The target is indole-3-glycerol-phosphate synthase from Campylobacter.

Target sequence: MKILGDELIKFEPLYLCKSEDEISSSRQNLFKFDRNFIKRALEVGASFSVFVTNANEAIIANAAGAKFIIADIDIAKDLAKIAESYLFDALIAVLIKDESELAQLAKFNIDAAILPNAIKE

Starting antibody Fv, numbered sequentially along each chain: VH: QVQLVQSGAEVKKPGSSVKVSCKASGGRFSFSINSWVRQAPGQGLEYLGEVIIFFDKVNYNKKFKGRVTITADKSTSTAYMELSSLRSEDTAVYYCARRPLVNFSPDTSEEYWGQGTMVTVSS VL: DVVMTQSPLSLPVTLGQPASISCRSSQSLVDINGFTQLNWFQQRPGQSPRRLIYKASRRASGVPDRFSGSGSGTDFTLKISRVEAEDVGVYYCMQDLQIPHTFGQGTKLEIK

Computed backbone of the complex, before any changes:
Amino acid sequence: MKILGDELIKFEPLYLCKSEDEISSSRQNLFKFDRNFIKRALEVGASFSVFVTNANEAIIANAAGAKFIIADIDIAKDLAKIAESYLFDALIAVLIKDESELAQLAKFNIDAAILPNAIKE
Amino acid sequence: QVQLVQSGAEVKKPGSSVKVSCKASGGRFSFSINSWVRQAPGQGLEYLGEVIIFFDKVNYNKKFKGRVTITADKSTSTAYMELSSLRSEDTAVYYCARRPLVNFSPDTSEEYWGQGTMVTVSS
Amino acid sequence: DVVMTQSPLSLPVTLGQPASISCRSSQSLVDINGFTQLNWFQQRPGQSPRRLIYKASRRASGVPDRFSGSGSGTDFTLKISRVEAEDVGVYYCMQDLQIPHTFGQGTKLEIK
């Protein structure tokens, strides 16, 4: 399991983008699943991660080259199975409030845990 | 224990505006959804809207036709609801509620409600 | 808007006896992921509302197991297996599938 935002573990910050103009090729971009944001990231050669709310979004995001696919735990459990079956390059991730939640994530084969410190604005 | 503290009761004249604040004495502001619900005396609950703070996205009940403005100030961890062009039927208790953007597990669901703010609109 | 209809609106119950509250939605509350976006709230006299049930049947943190939610599609039920004195208050169903979120009219639970 990869952990983002812990002081003991080196990580690349995720930068929240509220508009297409904020997407930058110099950093890991983070946004809610949106076809225009993904298209913009691909046009400028930017790395990106996405929040998804269903499996169709996750499948599209992985095919488009997302690094992290972030979902609610209920969805992420199912996405982890899909990602394993179809050998996703993208990592299935869940936001956690603190390290006390890590052991539960490990039970569901979730690829990454993201702490609040990993996300920049 | 985390608690949401709302601003105090207000008495307003018709046509004026009111702005109610909602601040947590702790917790995670940026990873929260802050909702506003009102209750007229002896009546049920009515949704006004919410701010999804992480995405800076506000959802409004269209019934209020832009009379409601919901904002959040990350520097003070405070959410606001402003209701303009007040009418007597806007007399109600206004509640804020804050819940996590995502639920991790049943035992970590941390939803908090403010104490309510009575807004009385009278001439 | 989704219309939520509760019955009964007034529910007198003897202590220790079961209680049941019905809620009907004007349309299906099942989302694209197959989860039912139906909630139950409790409001004790003089207090703020409190979420009891989410996703139709899941108890919120700290809610006693005597509370249970059931139903799917458009018909939902909140059950209290044995009513206690602290259960007095008004109960609301609420859908959060669509904006605006909408509540039922409320059911006032009273001890006989």
């Amino acid at each position: 399991m990869k952990i983002l935002g812990d002081e003991l573990i080196k990580f690349e910050p995720l930068y929240l983008c509220k508009s297409e103009d904020e997407i930058s090729s110099s950093r890991q971009n983070l946004f809610k699943f949106d076809r225009n944001f993904i298209k913009r990231a691909l046009e400028v050669g930017a790395s990106f991660s996405v929040f998804v709310t269903n499996a169709n979004e996750a499948i599209i995001a992985n095919a488009a080259g997302a690094k992290f696919i972030i979902a609610d735990i209920d969805i992420a459990k199912d996405l982890a199975k899909i990602a394993e079956s179809y050998l996703f390059d993208a990592l299935i991730a869940v936001l956690i409030k603190d390290e006390s939640e890590l052991a539960q994530l490990a039970k569901f084969n979730i690829d990454a845990a993201i702490l609040p410190n990993a996300i920049k604005e | 224990q985390v608690q949401l503290v709302q601003s105090g009761a207000e008495v307003k004249k018709p046509g004026s505006s009111v702005k109610v604040s909602c601040k947590a004495s702790g917790g995670r502001f940026s990873f929260s959804i802050n909702s506003w619900v009102r209750q007229a005396p002896g009546q049920g609950l009515e949704y006004l809207g919410e701010v999804i703070i992480f995405f800076d996205k506000v959802n409004y009940n269209k019934k209020f036709k832009g009379r409601v403005t919901i904002t959040a100030d990350k520097s003070t961890s405070t959410a606001y609801m402003e209701l303009s062009s007040l009418r007597s039927e806007d007399t109600a208790v206004y509640y804020c509620a804050r819940r996590p953007l995502v639920n991790f597990s049943p035992d970590t669901s941390e939803e908090y409600w403010g104490q309510g703010t009575m807004v009385t609109v009278s001439s | 808007d989704v219309v939520m209809t509760q019955s009964p609106l007034s529910l007198p119950v003897t202590l220790g006896q079961p209680a049941s509250i019905s809620c009907r939605s004007s349309q299906s509350l099942v989302d694209i992921n197959g989860f039912t976006q139906l909630n139950w709230f409790q409001q004790r006299p003089g207090q703020s509302p409190r979420r009891l049930i989410y996703k139709a049947s899941r108890r919120a943190s700290g809610v006693p197991d005597r509370f249970s939610g059931s139903g799917s599609g458009t018909d939902f039920t909140l059950k209290i297996s044995r009513v206690e004195a602290e259960d007095v208050g008004v109960y609301y169903c609420m859908q959060d599938l669509q904006i605006p979120h909408t509540f039922g009219q409320g059911t006032k639970l009273e001890i006989k």

Every structure and binding outcome here is a computed prediction, and none has been measured.

What happens on changing heavy-chain phenylalanine 55 to leucine? In CDR-H2, the ring rests against target Leu16, Lys32 and Phe51.

Result: The design ranks far worse than the parent sequence, meaning the best design so far, and has no reliable predicted pose. Leucine is also hydrophobic, so this patch may need the broad, flat shape of a ring.

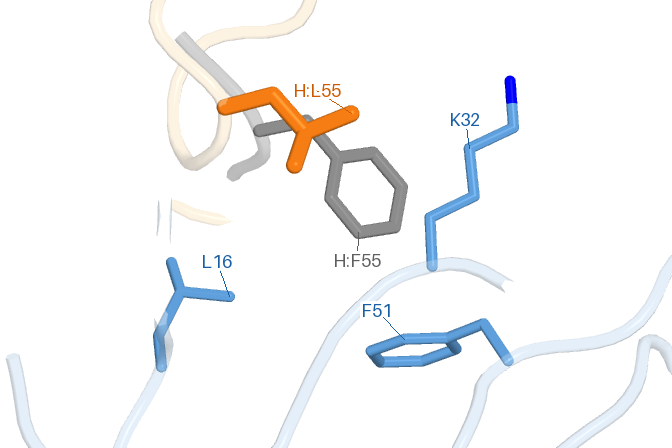
Heavy-chain phenylalanine 55 (gray) to leucine (orange) is overlaid on the parent pose, with target Leu16, Lys32 and Phe51 in blue. Throughout, dashed lines are the polar contacts of just the one model drawn; the description keeps to bonds found in a majority of the models.

Heavy-chain Glu110, in CDR-H3, forms a salt bridge with target Lys97. What follows from shortening glutamate 110 to aspartate?

Result: The ranking is about the same, and the parent sequence stays. Aspartate still pairs with target Lys97, suggesting that either acid can reach. A salt bridge between heavy-chain Asp56 and target Lys18 disappears at no evident cost.

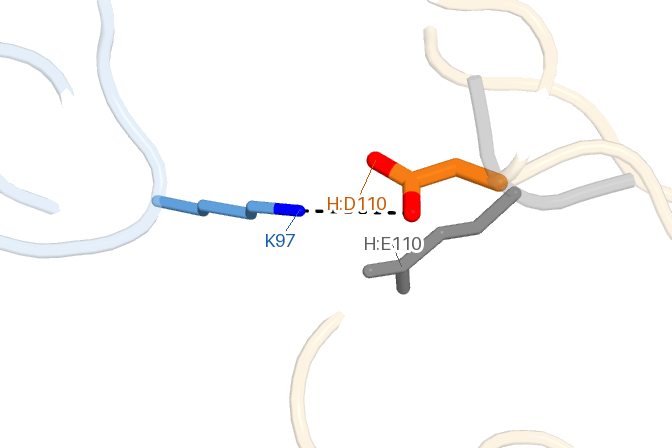
Heavy-chain glutamate 110 to aspartate is shown with target Lys97.

How does heavy-chain phenylalanine 55 to serine fare, putting a small polar group where the ring meets target Leu16, Lys32 and Phe51?

Result: This substitution is expected to hurt, and the antibody's placement becomes uncertain. Loss of the ring is again the likely cause, though the contacts do not explain why serine costs less than leucine.

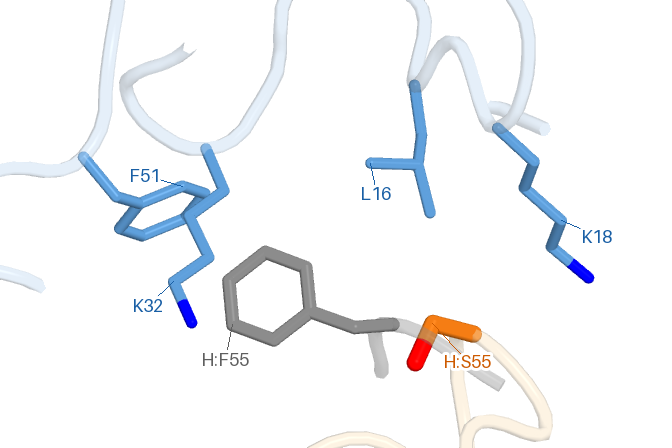
Heavy-chain phenylalanine 55 to serine is overlaid on the parent pose beside target Leu16, Lys18, Lys32 and Phe51.

In CDR-L2, light-chain Lys55 makes a salt bridge to target Asp74. What is the effect of lysine 55 to arginine?

Result: The design ranks worse, with no dependable pose. Positive charge alone seems insufficient, perhaps because arginine's wider tip fits poorly among the light-chain residues gathered around target Asp74.

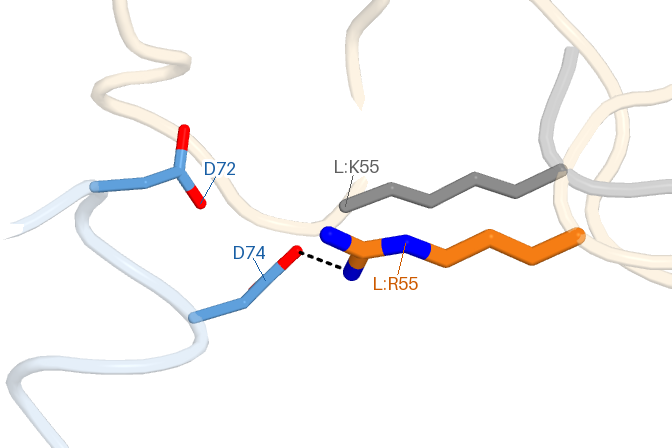
Light-chain lysine 55 to arginine appears with target Asp72 and Asp74.

Light-chain Phe35, in CDR-L1, lies against that same target Asp74. How does phenylalanine 35 to arginine compare?

Result: It ranks far worse, and the complex cannot be modelled with confidence. Light-chain Lys55 and Arg58 already pair with the aspartate, so another positive charge may repel them while also sacrificing the ring's packing.

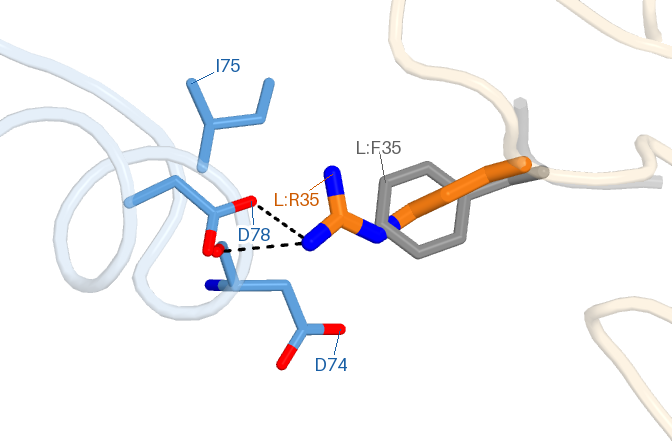
Light-chain phenylalanine 35 to arginine is drawn with target Asp74, Ile75 and Asp78.

What comes of changing heavy-chain phenylalanine 31 to tyrosine? This CDR-H1 ring sits on a nonpolar patch of target Leu95, Pro116 and Ile119.

Result: The design ranks roughly level with the parent sequence, which keeps phenylalanine. Tyrosine stays against target Pro116 and hydrogen bonds to its backbone, but gives up packing with Leu95 and Ile119. Heavy-chain Asp56 also loses its bridge to target Lys18. The gain and the losses plausibly cancel.

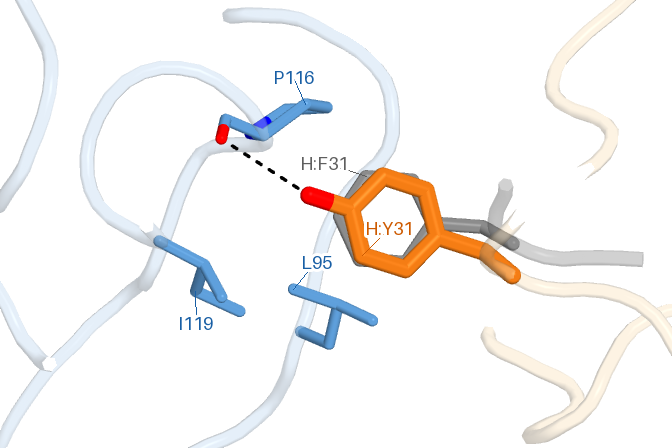
Heavy-chain phenylalanine 31 to tyrosine is shown among target Leu95, Pro116 and Ile119.

Heavy-chain Phe104, in CDR-H3, contacts target Ile96, Glu101, Gln104 and Leu105. Where does phenylalanine 104 to aspartate rank?

Result: It ranks worse than the parent sequence, and no trustworthy pose emerges. A likely reason is that aspartate brings a negative charge close to target Glu101, in a partly nonpolar site.

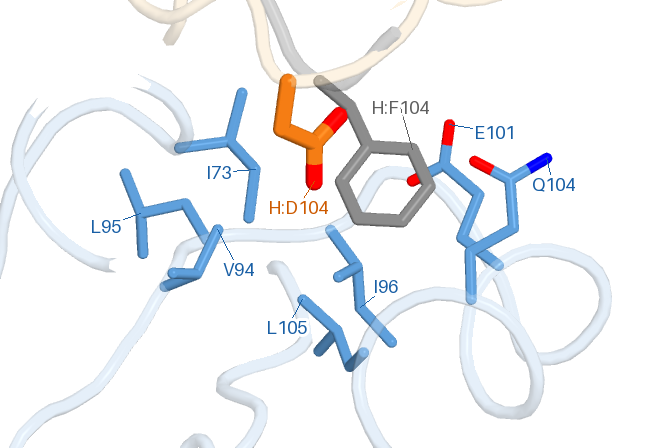
Heavy-chain phenylalanine 104 to aspartate is overlaid on the parent pose near target Ile96, Glu101, Gln104 and Leu105.

What does light-chain arginine 58 to methionine do? The arginine, in CDR-L2, forms a salt bridge with target Asp74.

Result: The substitution is expected to hurt greatly, and the binding geometry is left unresolved. Methionine is long but uncharged, which suggests that the ion pair is what matters here.

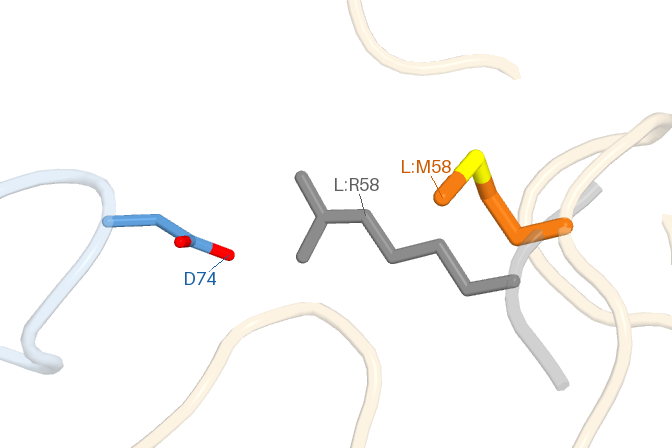
Light-chain arginine 58 to methionine appears beside target Asp74.

How does the design respond to heavy-chain phenylalanine 104 to serine, replacing the ring that touches target Ile96, Glu101, Gln104 and Leu105?

Result: It ranks better, and heavy-chain Ser104 enters the parent sequence. Serine still touches target Ile96 and hydrogen bonds to Glu101. Nearby, heavy-chain Asn103 gains a backbone-to-backbone hydrogen bond with target Ile73, and heavy-chain Pro106 settles against target Ile73 and Phe108. A small neutral residue probably lets the loop sit closer, offering a hydroxyl to the glutamate that aspartate would repel.

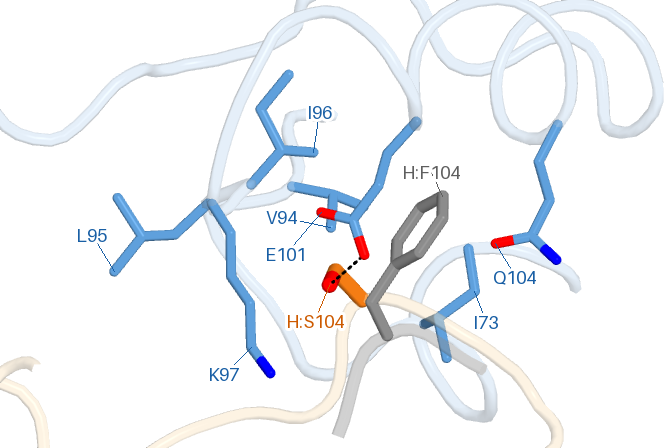
Heavy-chain phenylalanine 104 to serine is shown with target Ile73, Ile96, Glu101 and Gln104.

In this parent sequence, heavy-chain Glu110 only grazes target Lys97. What is expected of glutamate 110 to tyrosine?

Result: The design ranks far worse and lacks a reliable pose. So faint a contact does not readily explain so large a drop. Since aspartate is tolerated in the earlier comparison, negative charge near target Lys97 may matter, or the bulky ring may disturb CDR-H3.

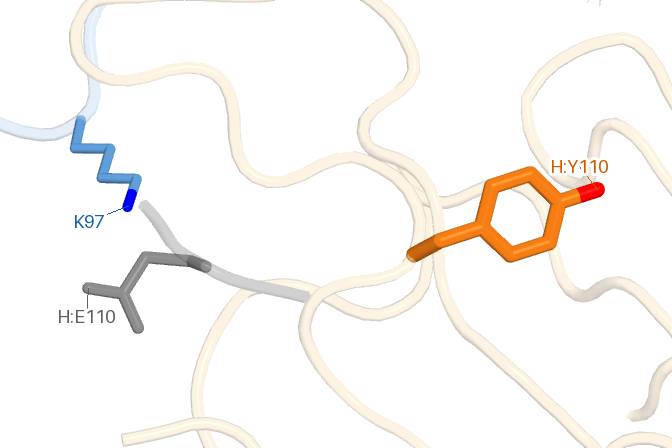
Heavy-chain glutamate 110 to tyrosine is overlaid on the parent pose next to target Lys97.

What about heavy-chain serine 105 to glycine, at a CDR-H3 position in light contact with target Ile73 and Gln104?

Result: This is expected to hurt. Glycine brushes the same residues, but neighbouring heavy-chain Pro106 loses its packing against target Ile73 and Phe108. Glycine's extra backbone freedom may loosen the turn that holds the proline in place.

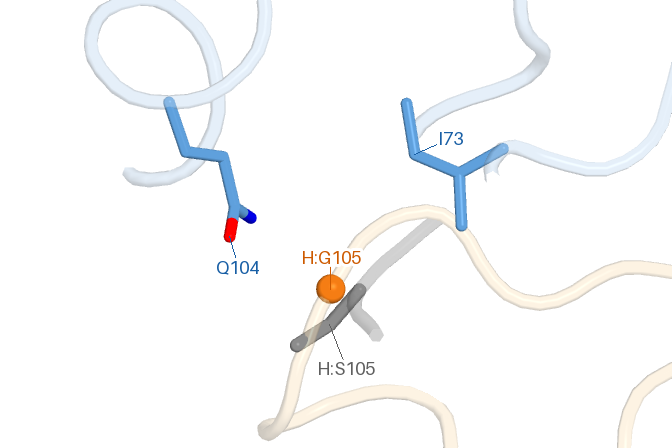
Heavy-chain serine 105 to glycine is drawn with target Ile73 and Gln104.

How does light-chain lysine 55 to asparagine rank, with an amide in place of the amine that pairs with target Asp74?

Result: It ranks far worse, and the prediction settles on no clear pose. Asparagine is short and neutral, so it cannot form the salt bridge. Together with the arginine design, this suggests that both the charge and the shape of lysine count.

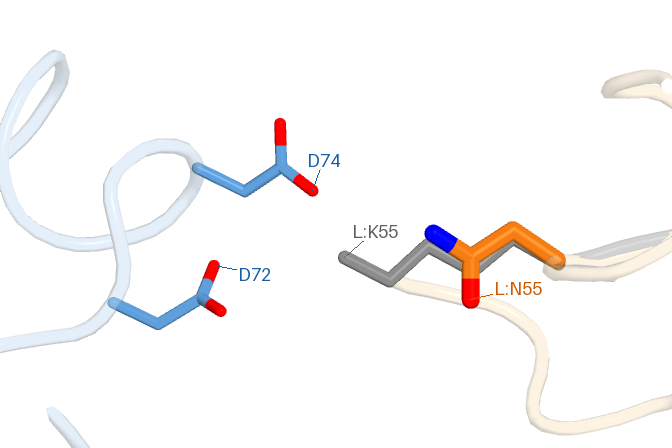
Light-chain lysine 55 to asparagine is overlaid on the parent pose with target Asp72 and Asp74.

What happens when heavy-chain serine 30 to arginine and heavy-chain phenylalanine 54 to leucine are made together? Ser30, in CDR-H1, has no consistent contact with the target, while Phe54, in CDR-H2, lies against target Leu16, Leu30, Phe51 and Ile119.

Result: The pair is expected to help, and both substitutions carry forward. The arginine hydrogen bonds to the backbone of target Pro116 and Ile119 and forms a salt bridge with Glu121. The leucine keeps target Leu16 and Phe51 but lets go of Leu30 and Ile119. The new polar contacts may outweigh the reduced packing, or leucine may make room for arginine, but neither substitution can be credited alone.

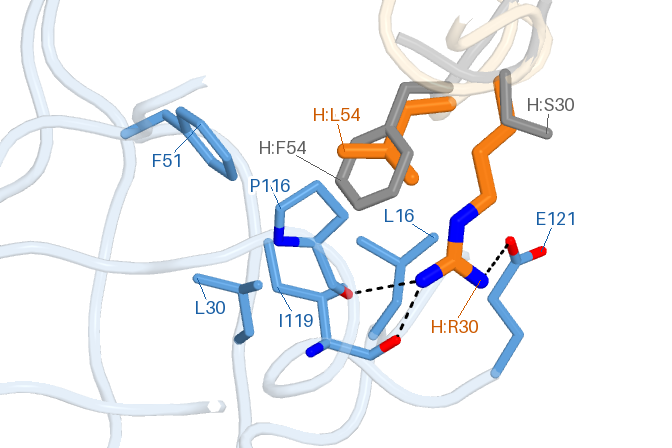
Heavy-chain serine 30 to arginine and phenylalanine 54 to leucine appear with target Leu16, Leu30, Phe51, Pro116, Ile119 and Glu121.

Heavy-chain Val102, in CDR-H3, rests on target Asp72 and Leu95. What follows from changing valine 102 to leucine?

Result: The design ranks better and becomes the parent sequence. Leucine keeps target Asp72 and trades Leu95 for Phe51 and Ala71. Its longer nonpolar side chain probably fills the space over these hydrophobic strand residues more fully.

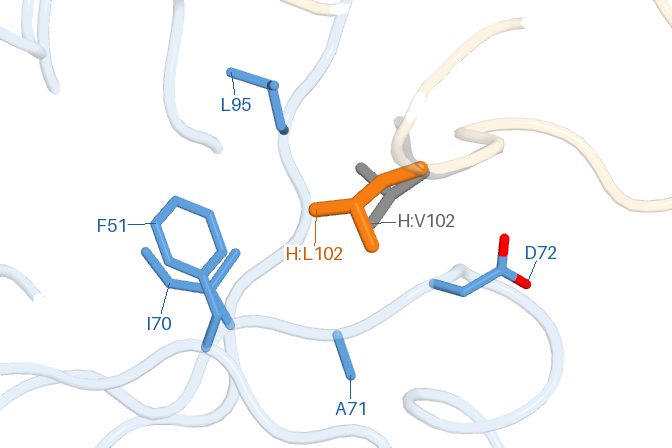
Heavy-chain valine 102 to leucine is shown with target Phe51, Ala71, Asp72 and Leu95.

In CDR-H2, heavy-chain Lys57 makes only marginal contact with target Lys32. How does lysine 57 to glutamate fare?

Result: The substitution is expected to help and joins the parent sequence. Glutamate forms a salt bridge with target Lys32, so the likely benefit is that attraction replaces a pairing of like charges.

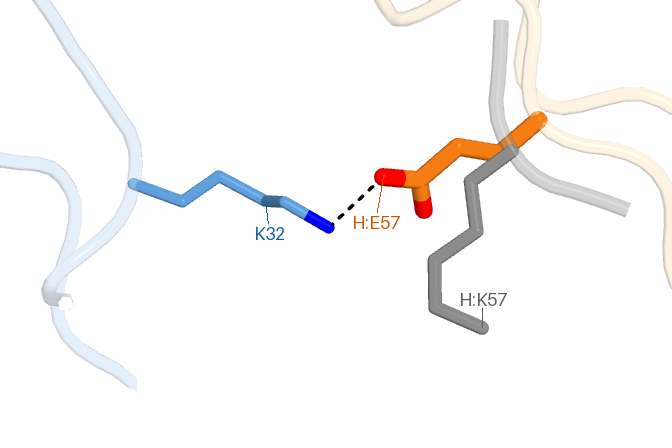
Heavy-chain lysine 57 to glutamate appears beside target Lys32.

What is the effect of heavy-chain leucine 102 to lysine? In the current parent sequence, the leucine sits against target Phe51 and Asp72.

Result: The design ranks far worse, so leucine stays. Lysine lies against target Phe51, Ala71 and Leu95, with no salt bridge to Asp72. Heavy-chain Asn103 loses its backbone hydrogen bond to target Asp72, heavy-chain Ser104 shifts its packing from target Ile96 to Glu101, and heavy-chain Ser105 loses a hydrogen bond to target Gln104. An unpaired charge in nonpolar surroundings is probably costly and appears to unsettle the loop.

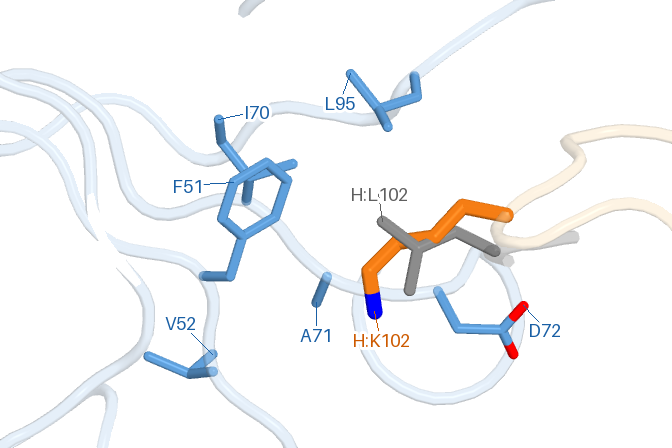
Heavy-chain leucine 102 to lysine is drawn with target Phe51, Ala71, Asp72 and Leu95.

The best design overall ranks far better than the start and has a confidently predicted interface. Its substitutions are all in the heavy chain: serine 30 to arginine, phenylalanine 54 to leucine, lysine 57 to glutamate, valine 102 to leucine and phenylalanine 104 to serine.

Final sequence: VH: QVQLVQSGAEVKKPGSSVKVSCKASGGRFRFSINSWVRQAPGQGLEYLGEVIILFDEVNYNKKFKGRVTITADKSTSTAYMELSSLRSEDTAVYYCARRPLLNSSPDTSEEYWGQGTMVTVSS VL: DVVMTQSPLSLPVTLGQPASISCRSSQSLVDINGFTQLNWFQQRPGQSPRRLIYKASRRASGVPDRFSGSGSGTDFTLKISRVEAEDVGVYYCMQDLQIPHTFGQGTKLEIK

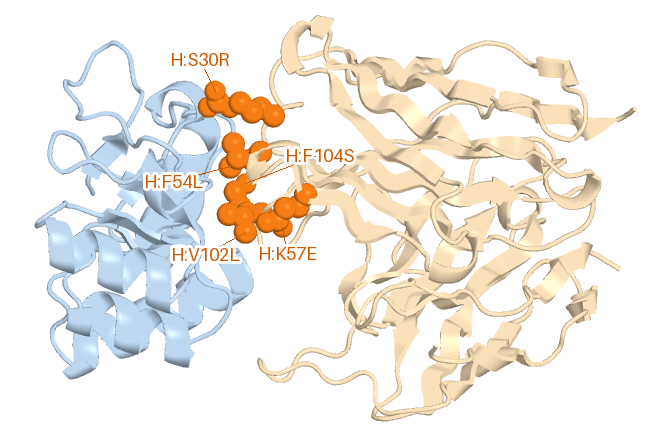
The whole final complex shows the target in pale blue and the antibody in pale orange, with side chains that differ from the start as orange spheres.

Against this target, the predictions favor a nonpolar centre bordered by matched charges. Heavy-chain Phe55, Leu54 and Leu102 cover the surface around target Phe51, while a ring at heavy-chain position 31, phenylalanine or tyrosine, meets target Pro116. Around them, heavy-chain Glu57 pairs with target Lys32, an acid at heavy-chain position 110 with target Lys97, and heavy-chain Arg30, assessed only alongside Leu54, with target Glu121. Target Asp74 is best served by light-chain Phe35, Lys55 and Arg58. In CDR-H3, serines at heavy-chain positions 104 and 105 appear to let Pro106 reach target Ile73 and Phe108.

The predictions argue against removing the ring at heavy-chain position 55 or altering the light-chain cluster around target Asp74. Within heavy-chain CDR-H3, they disfavor lysine at 102, an acid or a bulky ring at 104, glycine at 105 and tyrosine at 110.